User: The target is the divalent-cation tolerance protein CutA from Nitrospinota bacterium, and the binder is an antibody Fv, numbered sequentially along each chain.
Target sequence: MKDGRAFRVVLCTAGSEEEGARIAKSLVEQKLCACVNLAPGVRSFYRWEGAVQDDAEVLLIIKTTQEKLQALSDHLAEIHGYDVPEVLAIAVDQGSASYLEWLAESCAD
Starting antibody: VH: EVQLVESGGGLIQPGGSLRLSCAASGFTFSLYRMSWVRQAPGKGLEWVSVIKVQGFTRYADSVKGRFTISRDNSKNTLYLQMSSLRAEDTAVYYCARLGGRHRPYWGQGTMVTVSS VL: DIQMTQSPFTLSASVGDRVTITCRASQSVSKSLNWYQQKPGKAPKLLIYAATKLDSGVPSRFSGSESGTDFTLTISSLQPEDFATYYCQQYDLYPYTFGQGTKVEIK

A model of the two together, with the target as the first chain:
Amino acid sequence: MKDGRAFRVVLCTAGSEEEGARIAKSLVEQKLCACVNLAPGVRSFYRWEGAVQDDAEVLLIIKTTQEKLQALSDHLAEIHGYDVPEVLAIAVDQGSASYLEWLAESCAD
Amino acid sequence: EVQLVESGGGLIQPGGSLRLSCAASGFTFSLYRMSWVRQAPGKGLEWVSVIKVQGFTRYADSVKGRFTISRDNSKNTLYLQMSSLRAEDTAVYYCARLGGRHRPYWGQGTMVTVSS
Amino acid sequence: DIQMTQSPFTLSASVGDRVTITCRASQSVSKSLNWYQQKPGKAPKLLIYAATKLDSGVPSRFSGSESGTDFTLTISSLQPEDFATYYCQQYDLYPYTFGQGTKVEIK
Repeated sequence: MKDGRAFRVVLCTAGSEEEGARIAKSLVEQKLCACVNLAPGVRSFYRWEGAVQDDAEVLLIIKTTQEKLQALSDHLAEIHGYDVPEVLAIAVDQGSASYLEWLAESCAD
Repeated sequence: EVQLVESGGGLIQPGGSLRLSCAASGFTFSLYRMSWVRQAPGKGLEWVSVIKVQGFTRYADSVKGRFTISRDNSKNTLYLQMSSLRAEDTAVYYCARLGGRHRPYWGQGTMVTVSS
Repeated sequence: DIQMTQSPFTLSASVGDRVTITCRASQSVSKSLNWYQQKPGKAPKLLIYAATKLDSGVPSRFSGSESGTDFTLTISSLQPEDFATYYCQQYDLYPYTFGQGTKVEIK
């Protein structure tokens, strides 16, 4: 295991698998991340305008670098279908050396 | 109750400029994207522009470079600055809350007439 | 751009008729499709959202359905107040686009 604290896992939700896939493709194509996992079957509960909502969503698990994080966030705000999309970054503690090397190369311009 | 009230329409000559306003109430304006949609007399609906919560904007090709959408969240107001107006810009302009995952709402519209 | 092809453009019908209006998207819009009713001099009124969901206060004679990229608005028994122009609208991708409209006229 290698020190991974220059890397980020970003959690983002979308309203459909088709939107999620479109977002995932765009992020990878622009080298804003190395990989996106798309997980369907998410059920989300939250308060909005004074009422609790109950929505079906999909989860995007995005692997990127700290350096790309702001550009990633800006692009999501531009293309995401939600007004206030969920975008939360979690620092990686450790990762396998070969995976982290691939991750860094995949985000390199 | 969500309300959208457009103003600023009128008669203008080709090449002129006009600014439309939309007063919003009944919802937390700053948390929603807002759009302009227009309808030429006797014609269908055409989406014109959107401004998103973080300030990103998009335009229909027919107006790109001539129209500027903006908002003032402190005044709950949406704007459309129209420049280099053409006869084909003649339409009723609707302020609309469209997209996201929220119910759409429309204003009653303001008429813009571009003619000599 | 996603094109919304609406048919028919004009439809003549009598009170009590079953009316069907079709909208085809040039690509998938998932369920991001609205149906509106518009009367002269008025803003569009929402009837159906998310392709199939009836808006609050809209009569149950209105229904929406989908199959792939084909969307249908059905009025099961036309009433006098239903003579209007109907539009579909996709909200999946910018630019948001509308069908050309269907004018439902009295026969």
Nothing here was measured in a lab: the structures are computed, and each effect is called from a structure prediction model's interface score. The first variant is heavy Q54K + heavy F56Y + heavy R58Y + light S32R, three swaps in CDR-H2 and one in CDR-L1. What do they do?

Model: Together they are predicted to bind better than the starting design, so all four carry forward as the running best. Heavy Phe56 packs on the target's Asp74, Ala77 and Glu78; Tyr56 keeps the last two and adds a side-chain H-bond to the backbone of Asp74. Heavy Arg58 has no lasting contact, while Tyr58 H-bonds to the backbone of Glu78. Light Ser32 is idle too, but Arg32 forms a salt bridge with the target's Glu19, despite sitting near like-charged Arg22. Lys54 packs on Ala77 just as Gln54 does. The new polar and charged partners probably help, though no single swap can claim the gain.

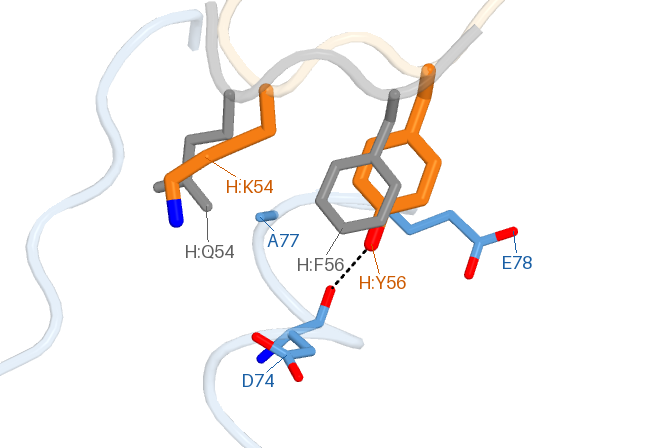
Heavy F56Y and heavy Q54K, with old side chains in gray, new ones in orange and the target's Asp74, Ala77 and Glu78 in blue. Only one of the repeated predictions is pictured each time, with dashes for its possible hydrogen bonds; the description keeps to bonds found in a majority of the models.

User: Next is heavy F27W + heavy L31F + heavy Y58V + heavy R101D, spread over all three heavy CDRs. How does it compare with the running best?

Model: Predicted binding is far weaker, and the running best stands. The model settles on no trustworthy pose, so only the old contacts can be read. Heavy Arg101, in CDR-H3, forms salt bridges with the target's Asp55 and Glu57, H-bonds to Tyr46, and packs on Tyr46 and Tyr82. Leu31 packs on Trp48 and Val84, Tyr58 holds the Glu78 backbone, and Phe27 only grazes Glu49. A likely problem is Asp101, which would set a negative charge against two others.

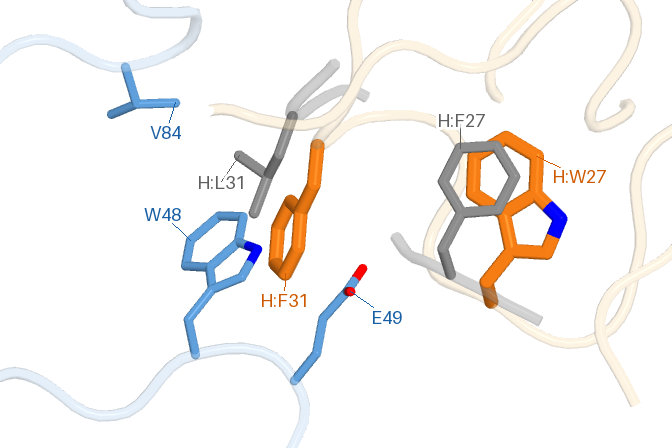
Heavy L31F and heavy F27W laid onto the earlier design's pose, near the target's Trp48, Glu49 and Val84.

User: What about heavy H102S, in CDR-H3, with three light-chain swaps: heavy H102S + light S28D + light S30K + light L93R?

Model: This variant is computed to be unfavorable, so it is dropped. Heavy His102 H-bonds to the target's Tyr46 and Trp48 and packs on Trp48; Ser102 merely brushes Trp48, Glu49 and Asp83. In CDR-L1, Lys30 trades an H-bond to Ser16 for a salt bridge with Glu18, while Asp28 finds no lasting partner. In CDR-L3, neither does Arg93, and neighboring Asp92 loses its salt bridge with the target's Arg22. Serine is perhaps too small to do histidine's job, but the swaps came as a set.

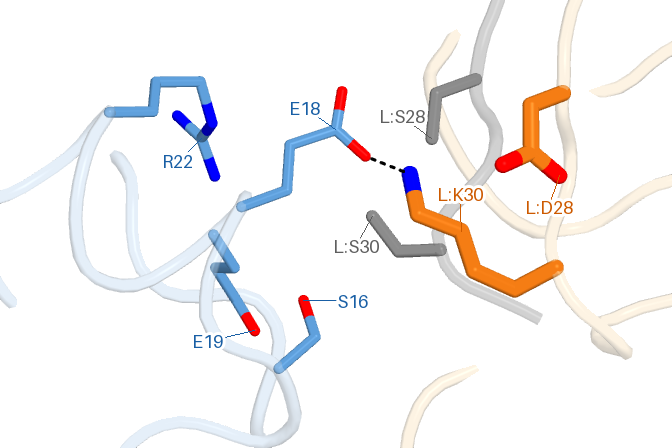
Light S30K and light S28D, near the target's Ser16, Glu18, Glu19 and Arg22.

User: Then consider heavy Y56T + heavy Y58T + heavy R101H + light L93E. Where does that land?

Model: Far below the running best, with a large predicted loss and no reliable pose to inspect. At stake are heavy Tyr56's contacts with the target's Asp74, Ala77 and Glu78, Tyr58's H-bond to the Glu78 backbone, and Arg101's salt bridges with Asp55 and Glu57. Light Leu93 touches Arg22 only lightly. Histidine is mostly uncharged at neutral pH, so it is probably a poorer partner for the two acids, although the threonines may matter as much.

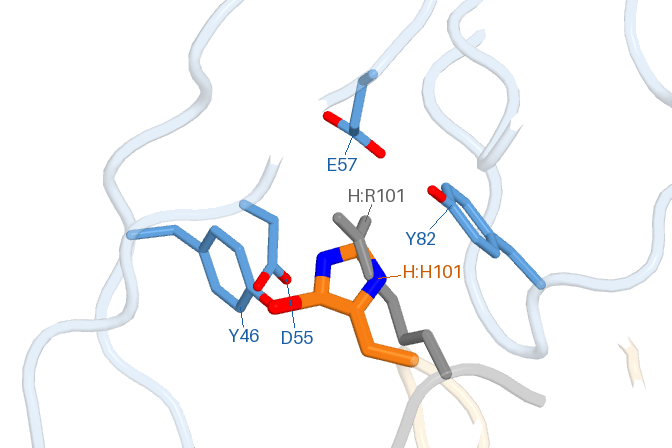
Heavy R101H, near the target's Tyr46, Asp55, Glu57 and Tyr82.

User: Suppose position 101 keeps a positive charge: heavy K54R + heavy G100Q + heavy R101K + light L93K.

Model: That is predicted to weaken binding greatly, so the running best is unchanged. Lys101 does keep salt bridges with the target's Asp55 and Glu57, but loses the H-bond to Tyr46 and the packing on Tyr82. Arg54 gains a salt bridge with Asp74, and Gln100 gains packing on Trp48 and Tyr82 plus H-bonds to Asp83 and Val84. Meanwhile heavy Tyr32 loses its H-bonds to Trp48 and Glu49, and light Lys93 sits near like-charged Arg22. One possible reason is that glutamine is much bulkier than Gly100 and disturbs its surroundings.

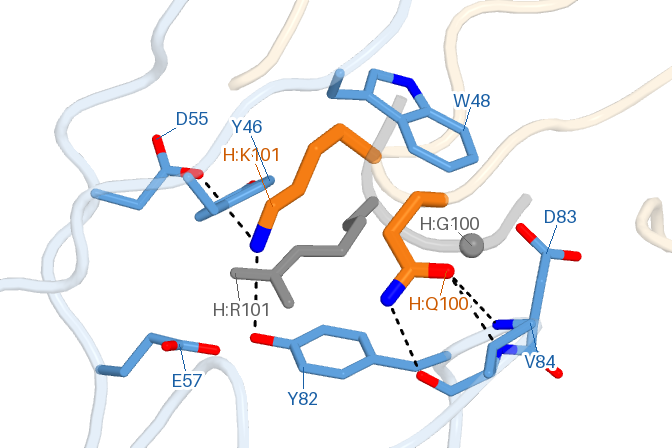
Heavy R101K and heavy G100Q, near the target's Tyr46, Trp48, Asp55, Glu57, Tyr82, Asp83 and Val84.

User: Now heavy L31M + heavy V53A + light S28D + light R32H, touching CDR-H1, CDR-H2 and CDR-L1?

Model: Again a large predicted loss, and none of it is kept. Heavy Met31 packs on the target's Trp48 and Val84 as Leu31 does. Ala53 gives up Val53's packing on Asp83. On the light chain, His32 drops Arg32's salt bridge with Glu19, and Asp28 lies near like-charged Glu18. The poorer charge match on the light side may contribute, yet these few changes hardly explain so big a fall.

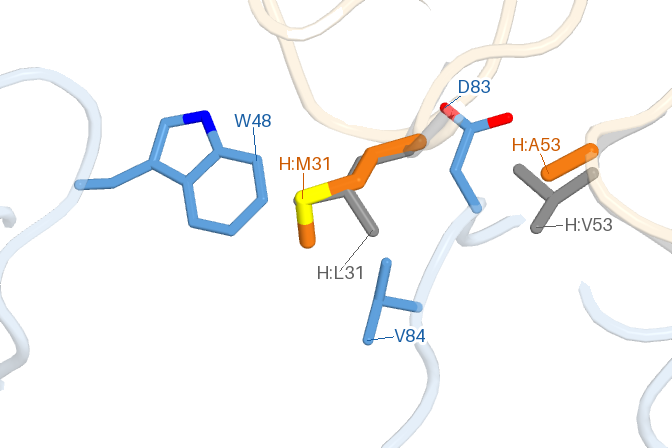
Heavy L31M and heavy V53A, near the target's Trp48, Asp83 and Val84.

User: How does heavy Y32I + heavy K52A + heavy G100E + light R32K fare?

Model: It is predicted to bind worse than the running best. Heavy Lys52, in CDR-H2, reaches the backbone of the target's Ala77, Glu78 and His80 with side-chain H-bonds; Ala52 makes no lasting contact. Ile32 loses Tyr32's H-bonds to Trp48 and Glu49. Glu100 packs on Gly81 and Tyr82 but sits near like-charged Glu19, while light Lys32 preserves the salt bridge with Glu19. Alanine has no polar group to replace lysine's, which plausibly accounts for part of the loss.

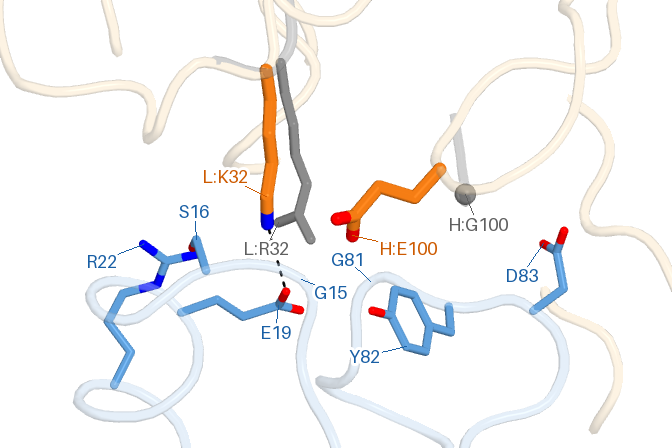
Light R32K and heavy G100E, near the target's Gly15, Ser16, Glu19, Arg22, Gly81, Tyr82 and Asp83.

User: And a larger residue at 52, in heavy L31N + heavy K52W + light S28N + light S30H?

Model: Predicted binding is much weaker, and the pose can't be trusted, so the new contacts remain unknown. The old ones are Lys52's three backbone H-bonds, heavy Leu31's packing on the target's Trp48 and Val84, light Ser30's H-bond to Ser16, and a glancing touch of Ser28 on Glu18. Tryptophan is bulky and uncharged, so it is likely a poor stand-in for a slim, charged lysine.

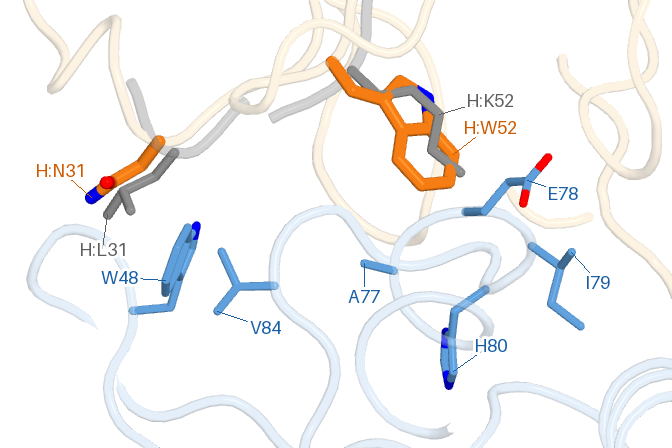
Heavy K52W and heavy L31N laid onto the earlier design's pose, near the target's Trp48, Ala77, Glu78, Ile79, His80 and Val84.

User: The next variant is heavy R33W + heavy H102W + light S30Q + light D92Q. What is the call?

Model: Strongly unfavorable, as computed, with no dependable pose. Heavy Arg33, in CDR-H1, uses its side chain to H-bond to the backbone of the target's Gly81 and Tyr82 and to form a salt bridge with Asp83; its own backbone also H-bonds to Asp83. His102 works on Tyr46 and Trp48, and light Asp92 forms a salt bridge with Arg22. Glutamine at light 92 has no charge to offer Arg22, one likely cost among several.

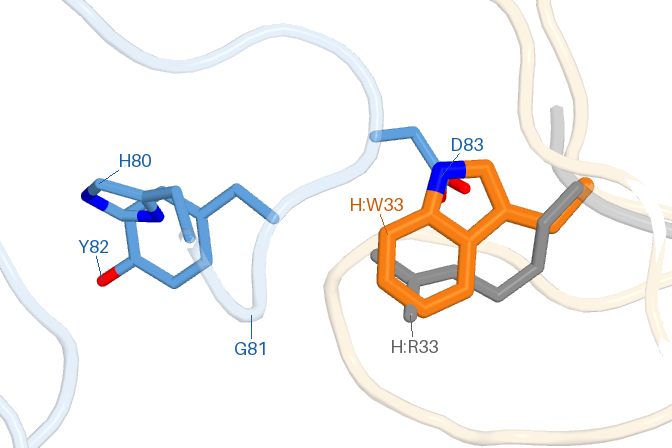
Heavy R33W laid onto the earlier design's pose, near the target's His80, Gly81, Tyr82 and Asp83.

User: What if only CDR-H1 changes, with heavy Y32R + heavy R33Q?

Model: This pair is predicted to strengthen binding, and both swaps join the running best. Gln33 keeps the side-chain H-bond to the backbone of the target's Gly81 and the backbone H-bond to Asp83, but gives up the salt bridge and the link to Tyr82. Arg32 loses Tyr32's H-bonds to Trp48 and Glu49, and packs on Trp48 and Asp83. Heavy Gly100 gains a backbone-to-backbone H-bond with Gly81, while Lys52 keeps only its His80 H-bond and now packs on Glu78. The contact changes are mixed; perhaps Arg32 supplies the positive charge near Asp83 that position 33 gave up.

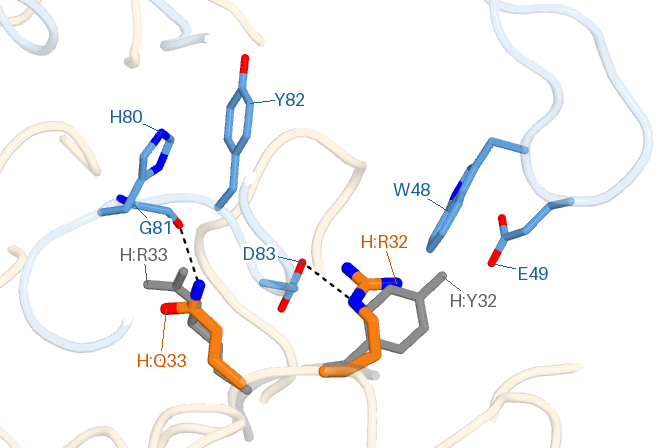
Heavy R33Q and heavy Y32R, near the target's Trp48, Glu49, His80, Gly81, Tyr82 and Asp83.

User: From there, try two tryptophans and two glycines: heavy V53W + heavy Y56W + light S28G + light D92G.

Model: The result is a predicted loss, so the running best holds. Trp53 H-bonds to the backbone of the target's Asp83 and packs on Val84. Trp56 H-bonds to and packs on Glu78, but leaves Asp74 and Ala77. Gly92 loses Asp92's H-bond and salt bridge with Arg22; Gly28 brushes Glu18 much as Ser28 does. Heavy Lys54 gains a salt bridge with Asp74, so not everything gets worse. Tryptophan is larger than tyrosine and may not fit the same spot at 56.

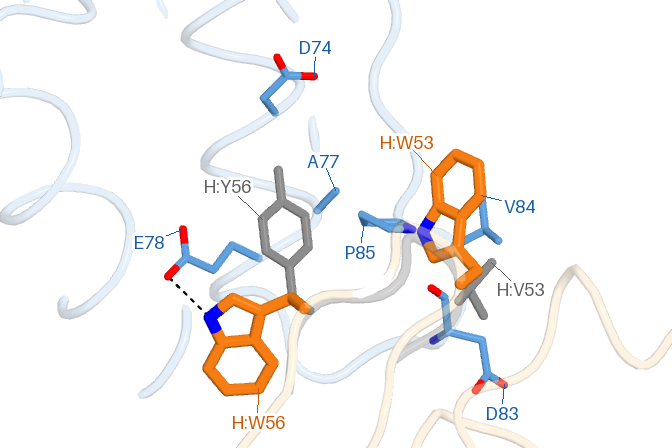
Heavy Y56W and heavy V53W, near the target's Asp74, Ala77, Glu78, Asp83, Val84 and Pro85.

User: Does restoring tyrosine at heavy 32 work in heavy R32Y + heavy Y56R + light R32K + light D92L?

Model: No: the variant is predicted to bind far worse, and its pose is unreliable. The running best has heavy Arg32 packing on the target's Trp48 and Asp83, Tyr56 engaging Asp74, Ala77 and Glu78, light Arg32 in a salt bridge with Glu19, and light Asp92 in one with Arg22. Leucine at 92 cannot pair with Arg22's charge, a plausible part of the loss. What the return to tyrosine does by itself stays open.

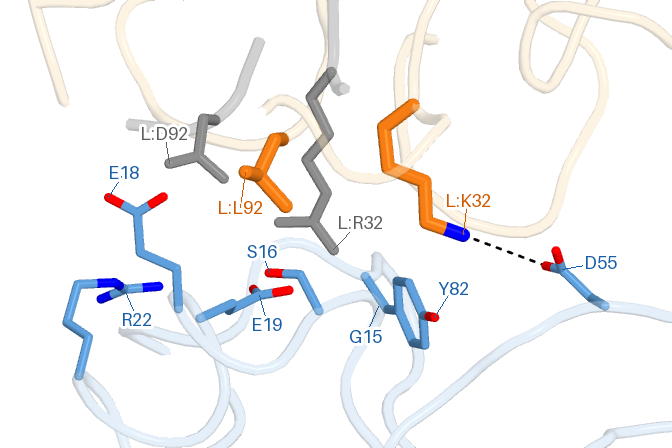
Light R32K and light D92L, near the target's Gly15, Ser16, Glu18, Glu19, Arg22, Asp55 and Tyr82.

User: Position 101 comes up once more in heavy V53T + heavy R101S + light S30K + light L93Q. What happens?

Model: There is a large predicted loss, and again no believable pose. Besides Arg101's contacts, the variant puts at risk heavy Val53's packing on the target's Asp83, light Ser30's H-bond to Glu18 and light Leu93's packing on Arg22. Serine is short and uncharged, so it probably leaves Asp55 and Glu57 without a partner.

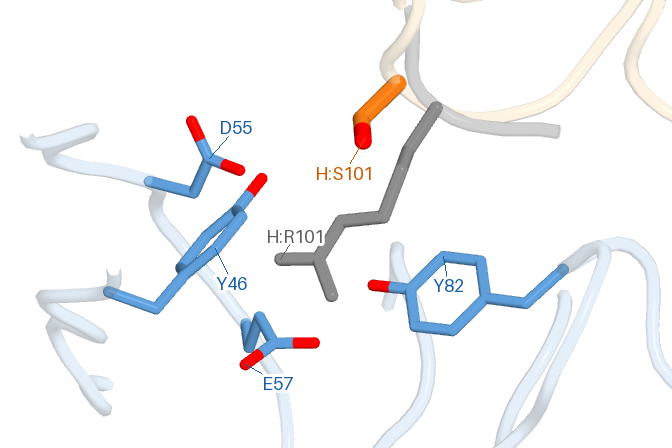
Heavy R101S laid onto the earlier design's pose, near the target's Tyr46, Asp55, Glu57 and Tyr82.

User: Here is a set of closer substitutions: heavy K54H + heavy Y56F + light S30G + light D92E.

Model: Even so, it is computed to be unfavorable and is not kept. His54 still packs on the target's Ala77. Phe56 still packs on Ala77 and Glu78 but loses the H-bond to the Asp74 backbone, and Gly30 loses Ser30's H-bond to Glu18. Glu92 holds on to Arg22 and even adds H-bonds to Ser16 and the Glu19 backbone. Phenylalanine lacks tyrosine's hydroxyl, which may explain some of the drop.

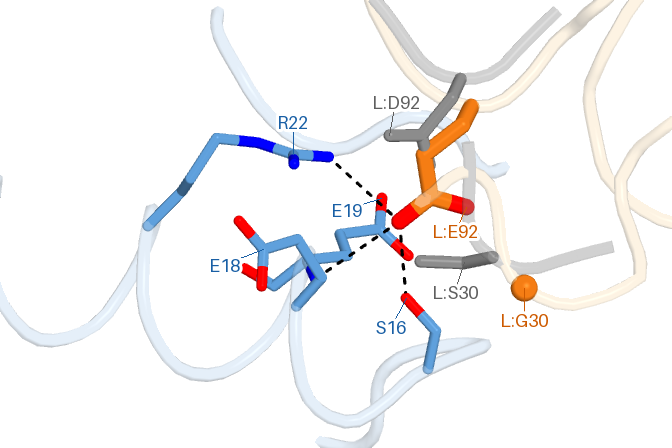
Light D92E and light S30G, near the target's Ser16, Glu18, Glu19 and Arg22.

User: With just two swaps, heavy R32L + light S30R, is the picture clearer?

Model: Only partly. Predicted binding is far weaker, yet Leu32 still packs on the target's Trp48 and Asp83. Light Arg30 exchanges the H-bond to Glu18 for a salt bridge with Glu17 and packing on Ser16, and heavy His102 loses its H-bond to Tyr46. Leucine removes a positive charge near Asp83, which may hurt, but the contacts don't account for the size of the fall.

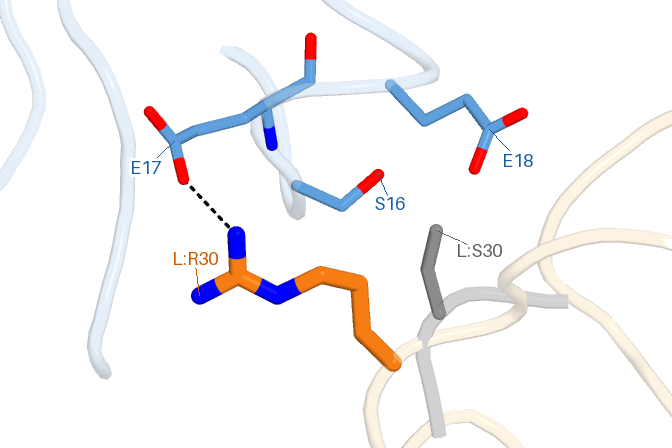
Light S30R, near the target's Ser16, Glu17 and Glu18.

User: Next, heavy V53A + heavy Y56E + heavy Y58M + light R32F?

Model: Much worse, by prediction, so it is set aside. Ala53 loses the target's Asp83, and Met58 loses the H-bond to the Glu78 backbone. Glu56 still packs on Glu78 but no longer engages Asp74 or Ala77. Light Phe32 packs on Gly15 and Ser16 without Arg32's salt bridge to Glu19; heavy Arg101 now forms one there, but stops packing on Tyr46. Glu56 beside like-charged Glu78 is a likely source of strain.

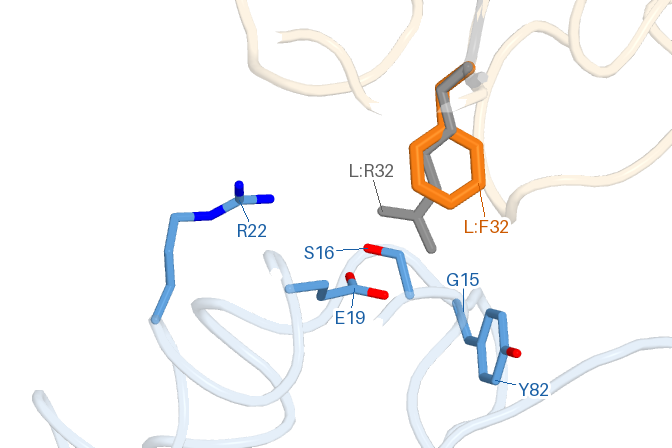
Light R32F, near the target's Gly15, Ser16, Glu19, Arg22 and Tyr82.

User: And an all-light variant, light S28L + light S30G + light T52S + light L93D?

Model: It is predicted to bind better, and all four swaps are carried forward. Leu28 packs on the target's Glu18, which Ser28 only brushes. Gly30 replaces Ser30's H-bond to Glu18 with one from its own backbone. Asp93 keeps Leu93's packing on Arg22 and adds a salt bridge. In CDR-L2, neither Thr52 nor Ser52 has a lasting contact. The opposite charges of Asp93 and Arg22 offer the simplest explanation, but the swaps aren't separated.

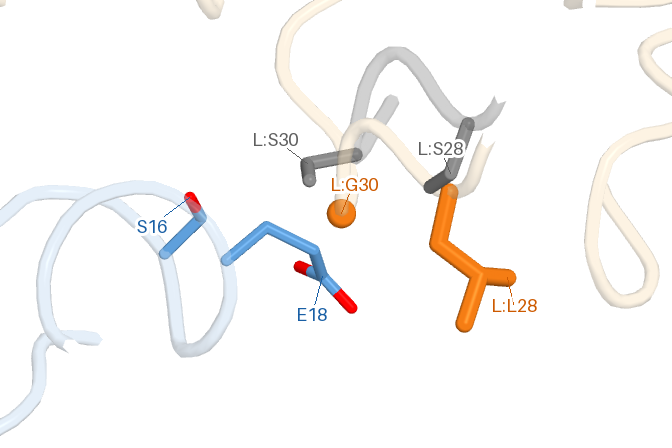
Light S30G and light S28L, near the target's Ser16 and Glu18.

User: Which design ends up best overall, and what does this target want from a binder?

Model: The last variant is the overall best, and its predicted binding is far stronger than the starting design's. It carries heavy Y32R + heavy R33Q + heavy Q54K + heavy F56Y + heavy R58Y + light S28L + light S30G + light S32R + light T52S + light L93D.
Final antibody: VH: EVQLVESGGGLIQPGGSLRLSCAASGFTFSLRQMSWVRQAPGKGLEWVSVIKVKGYTYYADSVKGRFTISRDNSKNTLYLQMSSLRAEDTAVYYCARLGGRHRPYWGQGTMVTVSS VL: DIQMTQSPFTLSASVGDRVTITCRASQLVGKRLNWYQQKPGKAPKLLIYAASKLDSGVPSRFSGSESGTDFTLTISSLQPEDFATYYCQQYDDYPYTFGQGTKVEIK

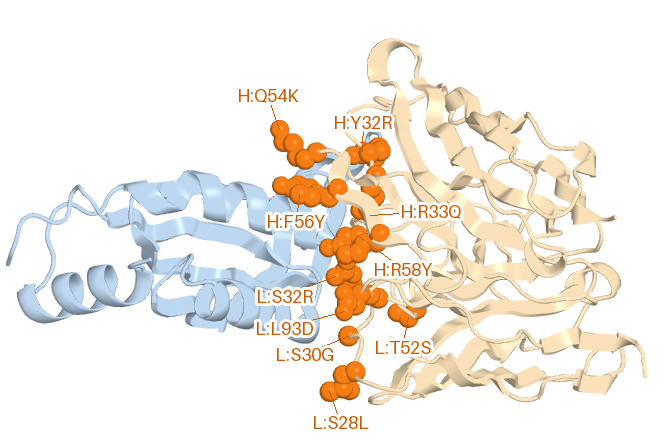
The whole final complex, with the target in pale blue, the binder in pale orange and the side chains that differ from the start as orange spheres.

User: So what should a designer take from this?

Model: The predictions favor matching charge at several points. Heavy 101 wants arginine, facing the target's Tyr46, Asp55, Glu57 and Tyr82: aspartate, histidine, lysine and serine all appear in much weaker variants, always with other swaps. Light 32 also favors arginine, opposite Glu19. Light 92 and 93 favor aspartate, opposite Arg22; lysine or arginine at 93 looks unwise.

In CDR-H2, tyrosine at 56 and 58 suits the stretch from Asp74 to Glu78, combining an aromatic ring with a polar group. Every replacement tried at either position sits in a losing variant. Lysine at 52 reaches backbone there that alanine cannot. In CDR-H1, arginine at 32 with glutamine at 33 is favored as a pair.

Heavy 100 seems best left as glycine, and heavy 102 as histidine, near Tyr46 and Trp48. At light 28, leucine appears in the best design and aspartate only in losing ones. Glycine at light 30 appears in both a losing and a winning variant, so its value depends on its company.

Above all, avoid acids facing Glu18, Glu78 or the Asp55 and Glu57 pair. Most swaps were tested in groups, so these are leanings rather than rules, and whether any of these designs really binds is unknown.